# Substitutions in a nanobody against a DUF4168 domain

The target, a DUF4168 domain-containing protein from unclassified Betaproteobacteria, presents a largely helical site where nonpolar side chains lie among glutamates, arginines and lysines. A binder has to cover the hydrophobic surface while leaving each nearby charge either a polar partner or access to water. All structures and binding outcomes here are predictions from modeled complexes, not measurements.

Target sequence: MKPLLMALLLAVPLPPMAMDVQEAKDYLGQEYAHCANWFLIMREVAARSFPPGLDRNMAMAQQEELAQAAFERSAEATSRETALARAKASMESMKARMQNSLDNLPVIADEYAYPCKALMDSPEARLQFWLEQK

Starting nanobody (VHH): QVQLVESGGGLVQVGGSLRLSCVVSGSSIFLYTIGWYRQAPGKRREMVADILGNEEIDYAGSVKGRFTISRDNAKKTSYLQMNNVKPEDTGVYYCRLEGFFEYWGQGTQVTVSS

Backbone model:
């Protein structure tokens, strides 16, 4: 009886190792901090892509609003202090990769353009992605 | 357009106090580093104080304990409180905003009289 019960218990599949919810939120917080800086870079792009006027002002304001929203979500997922530290490190990394020139925007664009849009539009889908890792 | 406007400069006696302000327009500042720099006649521009987006502060050794930098993100403003000023503090004080690009104000003159 004991050996058979032990064998039955060992034969039951263990649930897959799921990432802790707080750990998944921590990864999300890091992504939001990266995206906040991506949107600040896109604000600089908007400032240079439009002539002076309402269209430029609206495009710049949209990017600033996205940057603030992404930062607030990063801070909520972790802490304001952690989000600020991550945002500082992220901007330094992006500047270095682009060699301080918007002419090199394509070096990072695939990493951030669509993924940041998707993250802002569907945060629950991205949280689920992280919960299913490791 | 991002613009930085310094104010509060002027004449101050040795040992006195002065408060400089830097107002930023055309951008938020909460993720950016703000710095104060100064240039004395015949010298290179030097860092005085930096306040980072995470509110870490760094001071030049020559002003530590006498000057205090702060920021108010809601007002898009940085302040430099200058206490116990010395003749070597004389110069033009510039505000710097650093994000992807760096932006500078036009400066405000501080003259320390003996």
């Amino acid at each position: 009886m004991k050996p058979l019960l032990m064998a039955l218990l060992l034969a039951v599949p263990l649930p897959p190792m799921a990432m802790d919810v707080q750990e998944a939120k921590d990864y999300l917080g890091q992504e939001y901090a990266h995206c906040a800086n991506w949107f600040l870079i896109m604000r600089e792009v908007a400032a240079r892509s439009f002539p002076p006027g309402l269209d430029r002002n609206m495009a710049m304001a949209q990017q600033e609003e996205l940057a603030q929203a992404a930062f607030e979500r990063s801070a909520e997922a972790t802490s304001r202090e952690t989000a600020l530290a991550r945002a500082k490190a992220s901007m330094e990394s992006m500047k270095a990769r682009m060699q301080n020139s918007l002419d090199n925007l394509p070096v990072i664009a695939d990493e951030y353009a669509y993924p940041c849009k998707a993250l802002m539009d569907s945060p629950e889908a991205r949280l689920q992605f992280w919960l299913e890792q490791k | 357009q991002v613009q930085l406007v310094e104010s509060g400069g002027g004449l101050v006696q040795v040992g006195g106090s002065l408060r400089l302000s830097c107002v930023v327009s055309g951008s938020s500042i909460f993720l950016y580093t703000i710095g104060w720099y100064r240039q004395a006649p015949g010298k290179r521009r030097e860092m005085v104080a930096d306040i980072l987006g995470n509110e870490e502060i760094d001071y030049a050794g020559s002003v530590k304990g006498r000057f205090t930098i702060s920021r108010d993100n809601a007002k898009k403003t940085s302040y430099l409180q200058m206490n116990n000023v010395k003749p070597e503090d004389t110069g033009v004080y510039y505000c710097r905003l650093e994000g992807f690009f760096e932006y500078w104000g036009q400066g405000t003159q501080v003259t320390v009289s003996s």

Numbering is sequential along each chain and follows no antibody scheme. In the starting model, the binder's CDR1 loop lays Phe30, Leu31 and Tyr32 over the surface around target Leu40 and Phe71, while CDR2 touches target Leu84 and Lys88. In CDR3, Phe100 sits among target Ile41, Met91, Met98 and Leu102, and Glu98 forms a salt bridge with target Lys95. Each trial alters the parent, meaning the best binder so far, and is compared with it.

## Phenylalanine 101 to lysine

Changing phenylalanine 101 to lysine gives a poorer predicted binder. In the parent, this CDR3 ring rests against target Glu44, Arg48 and Leu102. Lysine could pair with the glutamate, but might also repel the arginine and offers less nonpolar surface. The variant has no reliable pose to test these ideas, and it is dropped.

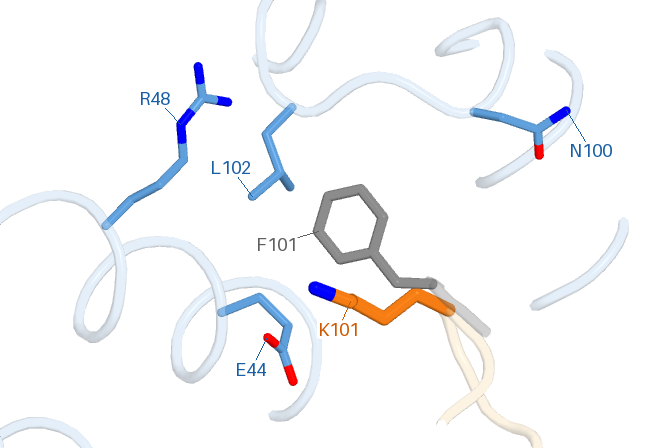
Phenylalanine 101 to lysine, with the old side chain gray, the new one orange, and target Glu44, Arg48 and Leu102 blue. Each close-up shows one of several predicted models, with close polar atoms joined by dashes; some don't hold up in repeat predictions, and the text doesn't count them.

## Leucine 31 to methionine and phenylalanine 100 to asparagine

With leucine 31 to methionine and phenylalanine 100 to asparagine, predicted affinity falls and the parent stays. Binder Leu31 normally covers target Leu40 and Phe71, and binder Phe100 fills the pocket around target Met91 and Met98. A small amide probably suits that pocket poorly, but the pose is uncertain and either substitution could be responsible.

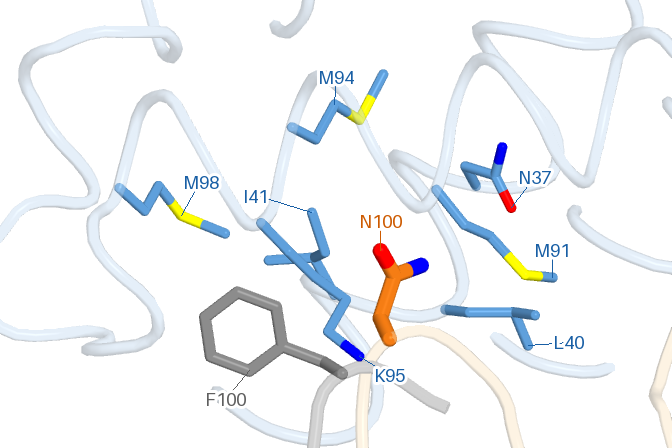
Phenylalanine 100 to asparagine, with target Ile41, Met91, Lys95 and Met98.

## Aspartate 58 to glutamate and phenylalanine 101 to leucine

The variant combining aspartate 58 to glutamate and phenylalanine 101 to leucine is predicted to bind far more tightly and becomes the parent. Position 58, in CDR2, makes no lasting target contact in either form. Leu101 keeps the contact with target Glu44 but leaves Arg48 and Leu102, while binder Leu31 gains target Ala87. The smaller side chain may let the loops settle better, although neither substitution is tested alone.

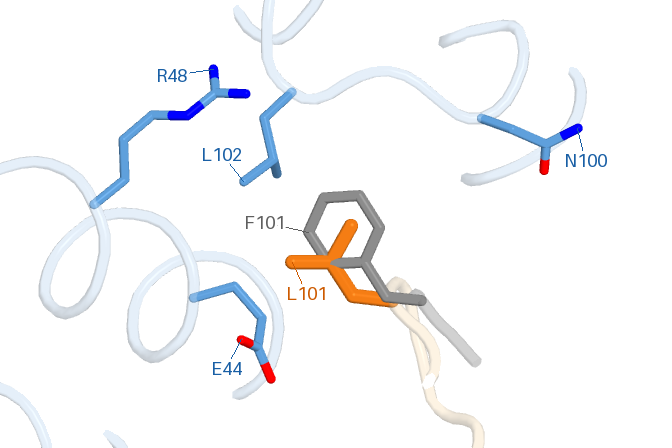
Phenylalanine 101 to leucine, with target Glu44, Arg48 and Leu102.

## Tyrosine 32 to isoleucine and tyrosine 103 to phenylalanine

Together, tyrosine 32 to isoleucine and tyrosine 103 to phenylalanine are predicted to destabilize the complex greatly and are discarded. The parent's Tyr32 lies against target Leu40, and its Tyr103, in CDR3, hydrogen bonds to target Glu44. Phenylalanine lacks the hydroxyl for that bond, but without a dependable model the cause remains open.

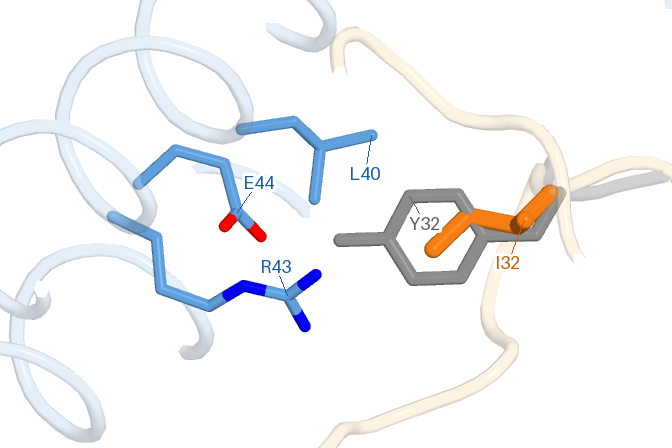
Tyrosine 32 to isoleucine, with target Leu40, Arg43 and Glu44.

## Serine 28 to leucine

The CDR1 substitution serine 28 to leucine is predicted to be deleterious and is not kept. It trades a hydrogen bond to target Glu64 for packing against target Leu40, Ala67 and Gln68. Meanwhile, binder Phe30, Leu31 and Asn54 lose target Gln68, Ala87 and Leu84, respectively, suggesting that the added bulk displaces other parts of the interface.

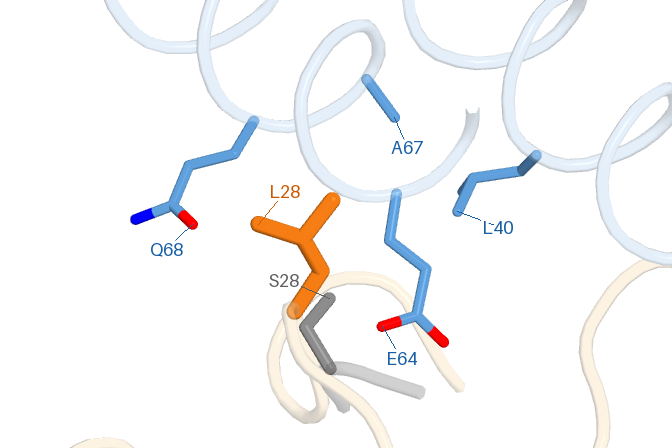
Serine 28 to leucine, with the old binder laid onto the new pose beside target Leu40, Glu64, Ala67 and Gln68.

## Phenylalanine 30 to valine and leucine 31 to phenylalanine

Predicted affinity falls sharply with phenylalanine 30 to valine and leucine 31 to phenylalanine, so the parent stands. Both original side chains meet target Phe71, with Phe30 also reaching target Gln68, and Leu31 target Leu40 and Ala87. The variant cannot be placed reliably. Since both replacements are nonpolar, shape probably matters here as well as hydrophobicity.

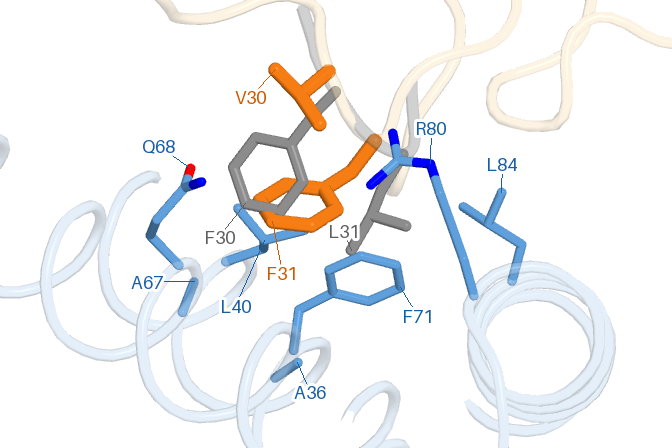
Phenylalanine 30 to valine and leucine 31 to phenylalanine, with target Leu40, Gln68 and Phe71.

## Glycine 99 to aspartate

Changing glycine 99 to aspartate yields a much poorer predicted binder, which is set aside. The backbone of this CDR3 glycine hydrogen bonds to target Lys95. Aspartate might seem a good partner for lysine, yet no clear binding mode emerges. The loop may need glycine's small size or its unusual backbone angles.

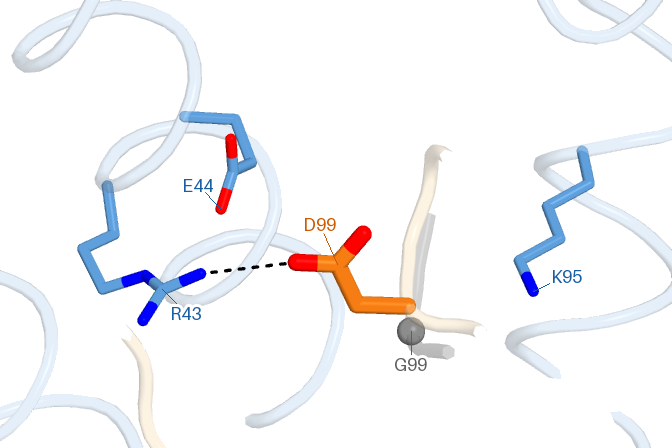
Glycine 99 to aspartate, with target Arg43, Glu44 and Lys95.

## Phenylalanine 100 to leucine and tyrosine 103 to phenylalanine

A variant with phenylalanine 100 to leucine and tyrosine 103 to phenylalanine is predicted to bind much more weakly and is dropped. It lacks both the ring that fills the target's methionine-lined pocket and the hydroxyl that bonds to target Glu44. An underfilled pocket is plausible, but the pose is unresolved and the effects cannot be separated.

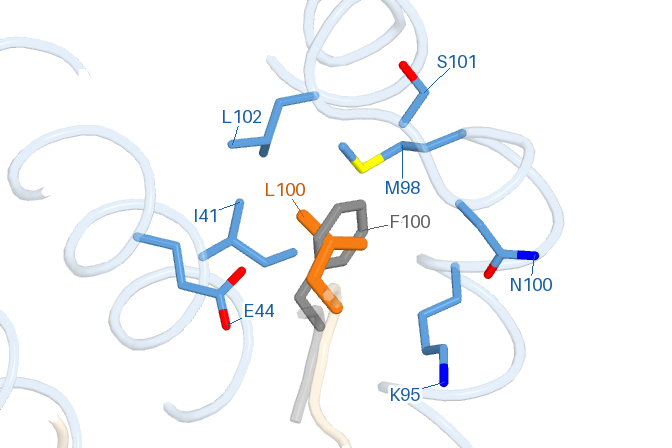
Phenylalanine 100 to leucine, with target Ile41, Lys95, Met98 and Leu102.

## Serine 27 to leucine and tyrosine 103 to arginine

Pairing serine 27 to leucine with tyrosine 103 to arginine is predicted to be strongly deleterious, and the parent remains. Its Ser27, in CDR1, and Tyr103 hydrogen bond to target Arg43 and Glu44, respectively. The new arginine could in principle pair with that glutamate, but the model is too uncertain to show a salt bridge.

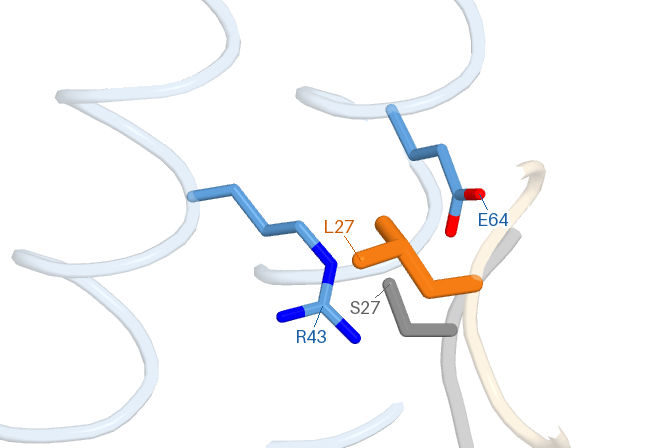
Serine 27 to leucine, with target Arg43 and Glu64.

## Tyrosine 32 to lysine

Predicted affinity rises with tyrosine 32 to lysine, and this variant becomes the parent. The ring's contact with target Leu40 gives way to a positive charge near target Arg43. Like charges ordinarily repel, so the contacts do not explain the gain.

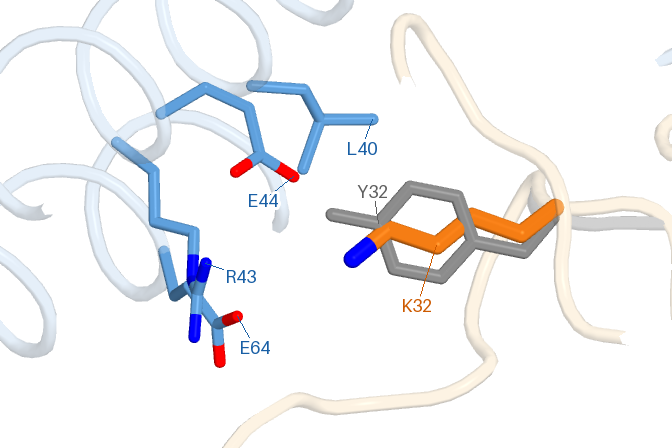
Tyrosine 32 to lysine, with target Leu40, Arg43, Glu44 and Glu64.

## Phenylalanine 30 to alanine and leucine 101 to isoleucine

This trial joins phenylalanine 30 to alanine with leucine 101 to isoleucine and gives a far poorer predicted binder, which is not kept. Alanine removes the ring that covers target Gln68 and Phe71, while isoleucine moves a branch toward the backbone beside target Glu44. Either could disturb packing, and no trustworthy pose distinguishes them.

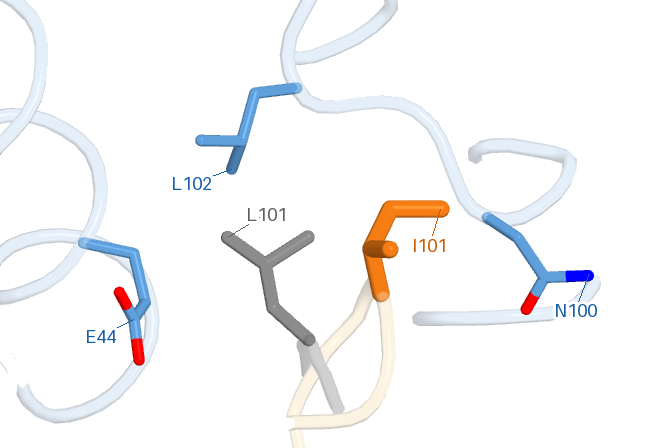
Leucine 101 to isoleucine, with the variant laid onto the parent's pose beside target Glu44, Asn100 and Leu102.

## Serine 27 to leucine

On its own, serine 27 to leucine is predicted to destabilize the complex, leaving the parent in place. Serine now only grazes target Arg43 and Glu64, whereas leucine lies against the arginine. The added packing brings no benefit, perhaps because this charged edge better accommodates a small side chain.

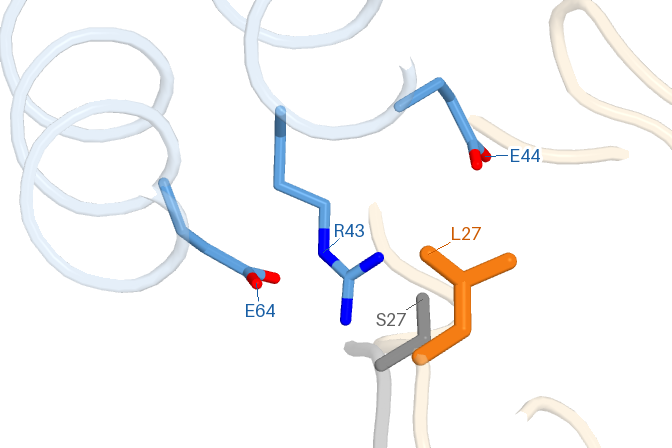
Serine 27 to leucine, with target Arg43, Glu44 and Glu64.

## Phenylalanine 30 to asparagine

With phenylalanine 30 to asparagine, predicted affinity falls steeply and the variant is discarded. Its position on the target is poorly defined, but a short polar amide is unlikely to replace the ring's packing against target Gln68 and Phe71. This trial isolates position 30 and agrees with the paired trials that place valine or alanine there.

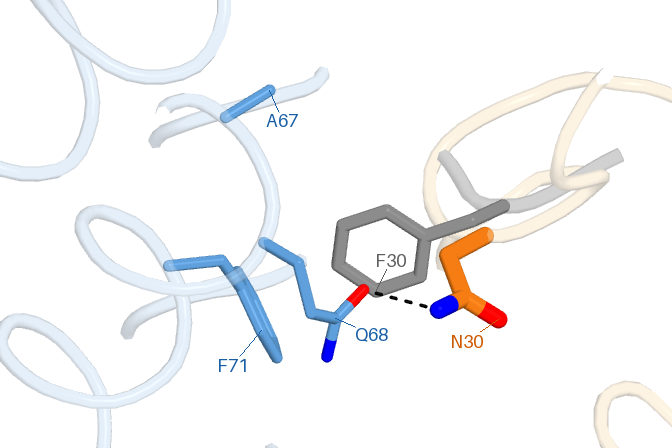
Phenylalanine 30 to asparagine, with target Ala67, Gln68 and Phe71.

## Glycine 26 to asparagine and phenylalanine 100 to leucine

Combined, glycine 26 to asparagine and phenylalanine 100 to leucine are predicted to be highly deleterious and are dropped. Position 26, in CDR1, loses its backbone hydrogen bond to target Arg43. Leu100 stays in the pocket but no longer reaches target Met91, Asn100 or Ser101. Binder Ser28 also loses its backbone bond to target Glu64, binder Leu101 shifts from target Glu44 to Leu102, and binder Lys76 approaches the like-charged target Arg43. Either substitution could drive this rearrangement.

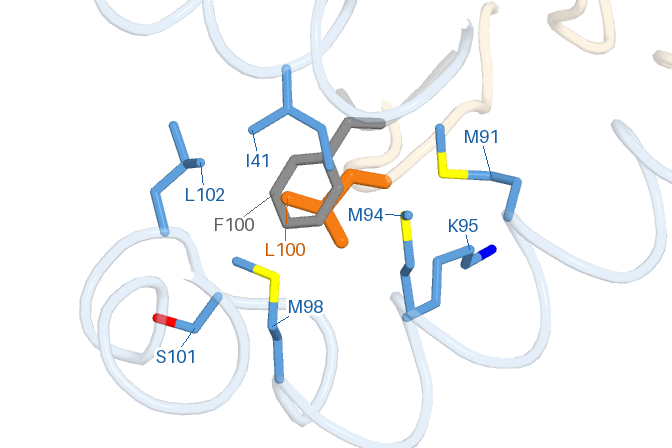
Phenylalanine 100 to leucine, with target Ile41, Met91, Met98 and Leu102.

## Serine 27 to asparagine and serine 28 to histidine

The design carrying serine 27 to asparagine and serine 28 to histidine is predicted to bind more weakly, so the parent stays. Asn27 meets target Arg43 and hydrogen bonds to target Glu44. His28 rests on target Leu40 and Glu64, replacing a backbone bond to the latter. As before, larger residues here may cost more in fit than their contacts return.

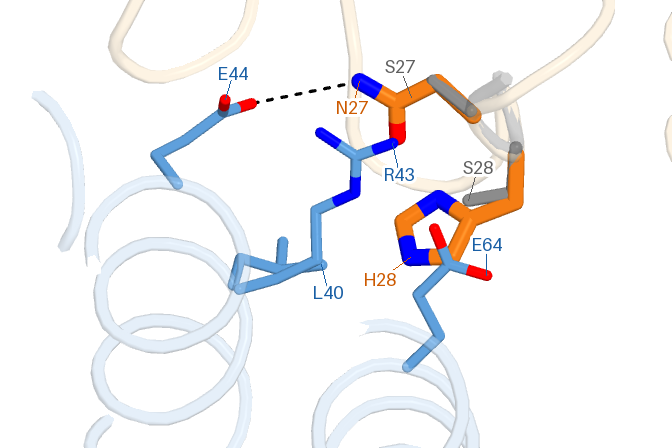
Serine 27 to asparagine and serine 28 to histidine, with target Leu40, Arg43, Glu44 and Glu64.

## Leucine 31 to methionine and tyrosine 103 to lysine

Introducing leucine 31 to methionine with tyrosine 103 to lysine is predicted to destabilize the complex severely, and neither is kept. Flexible chains replace the leucine touching target Leu40, Phe71 and Ala87 and the tyrosine bonded to target Glu44. Modeling finds no convincing arrangement, leaving each substitution's share unknown.

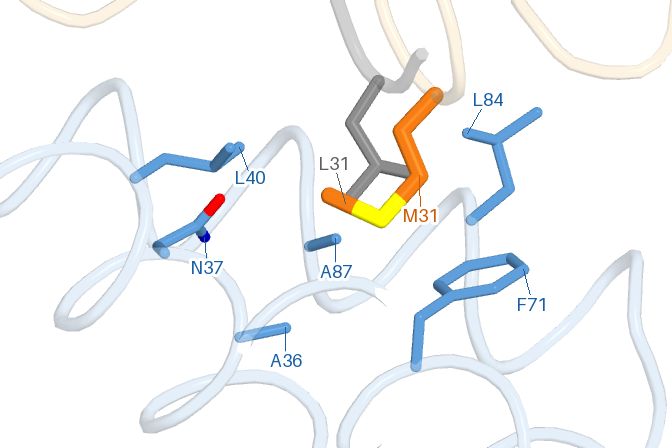
Leucine 31 to methionine, with target Leu40, Phe71 and Ala87.

## Isoleucine 29 to leucine and glycine 53 to serine

Combining isoleucine 29 to leucine with glycine 53 to serine gives a better predicted binder, the new parent. Position 29, in CDR1, has no persistent target contact before or after. Position 53, in CDR2, brushes target Leu84 and now also Lys88. Binder Phe30 gains target Leu40 and Ala67, although binder Ser28 loses its backbone bond to target Glu64. One or both substitutions may act indirectly by reseating CDR1.

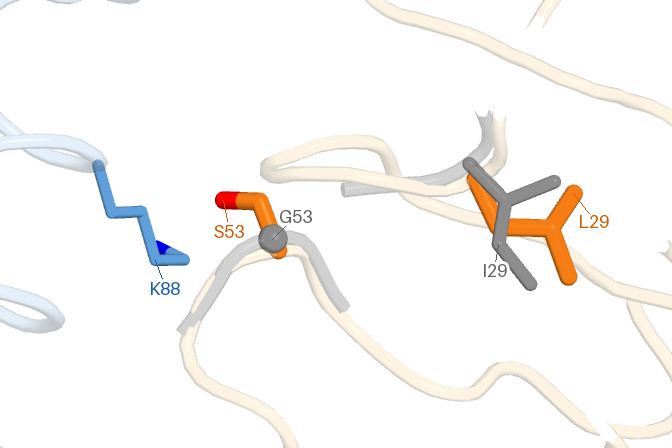
Isoleucine 29 to leucine and glycine 53 to serine, with target Lys88.

## Tyrosine 103 to glutamate

The substitution tyrosine 103 to glutamate is predicted to be roughly neutral, and the parent is retained. The hydrogen bond to target Glu44 disappears with no stable contact in its place, and binder Lys32 again comes close to target Arg43. The bond appears dispensable in this parent, which cautions against blaming its loss for the earlier paired results.

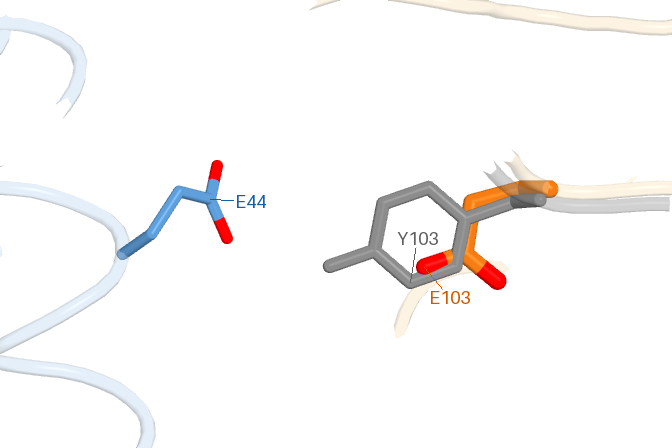
Tyrosine 103 to glutamate, with target Glu44.

## The resulting design and the target's preferences

The best design carries isoleucine 29 to leucine, tyrosine 32 to lysine, glycine 53 to serine, aspartate 58 to glutamate and phenylalanine 101 to leucine. It is a far better predicted binder than the start, with a confidently modeled interface.

Final sequence: QVQLVESGGGLVQVGGSLRLSCVVSGSSLFLKTIGWYRQAPGKRREMVADILSNEEIEYAGSVKGRFTISRDNAKKTSYLQMNNVKPEDTGVYYCRLEGFLEYWGQGTQVTVSS

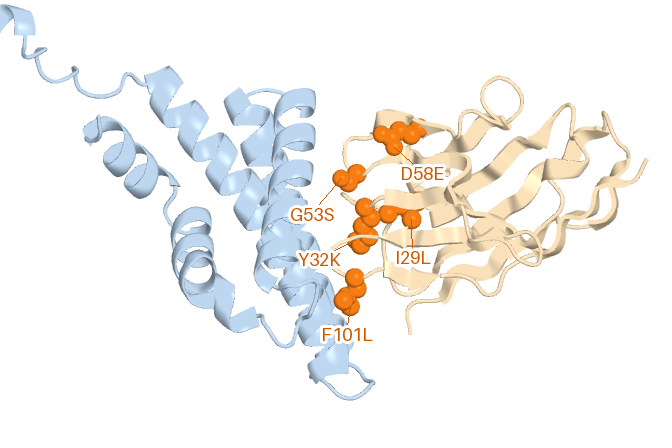
The final complex, with the target pale blue, the binder pale orange and side chains that differ from the start as orange spheres.

The predictions favor a binder with two hydrophobic anchors. In CDR1, aromatic Phe30 and aliphatic Leu31 cover target Leu40 and Phe71. In CDR3, Phe100 fills the pocket of target Ile41, Met91, Met98 and Leu102. The evidence is most direct for Phe30, since Leu31 and Phe100 change only in paired trials.

Polar contacts surround these anchors. Binder Glu98 and the Gly99 backbone hold target Lys95, while binder Gly26, Ser28 and Glu55 engage target Arg43, Glu64 and Arg80, respectively. The models prefer small serines at binder positions 27 and 28, lysine over tyrosine at 32, and leucine at 101 together with glutamate at 58, whereas 103 accepts tyrosine or glutamate. They disfavor smaller or polar replacements for the anchor rings, aspartate at 99, lysine at 101, and added bulk at 27 and 28, even when that bulk makes new contacts.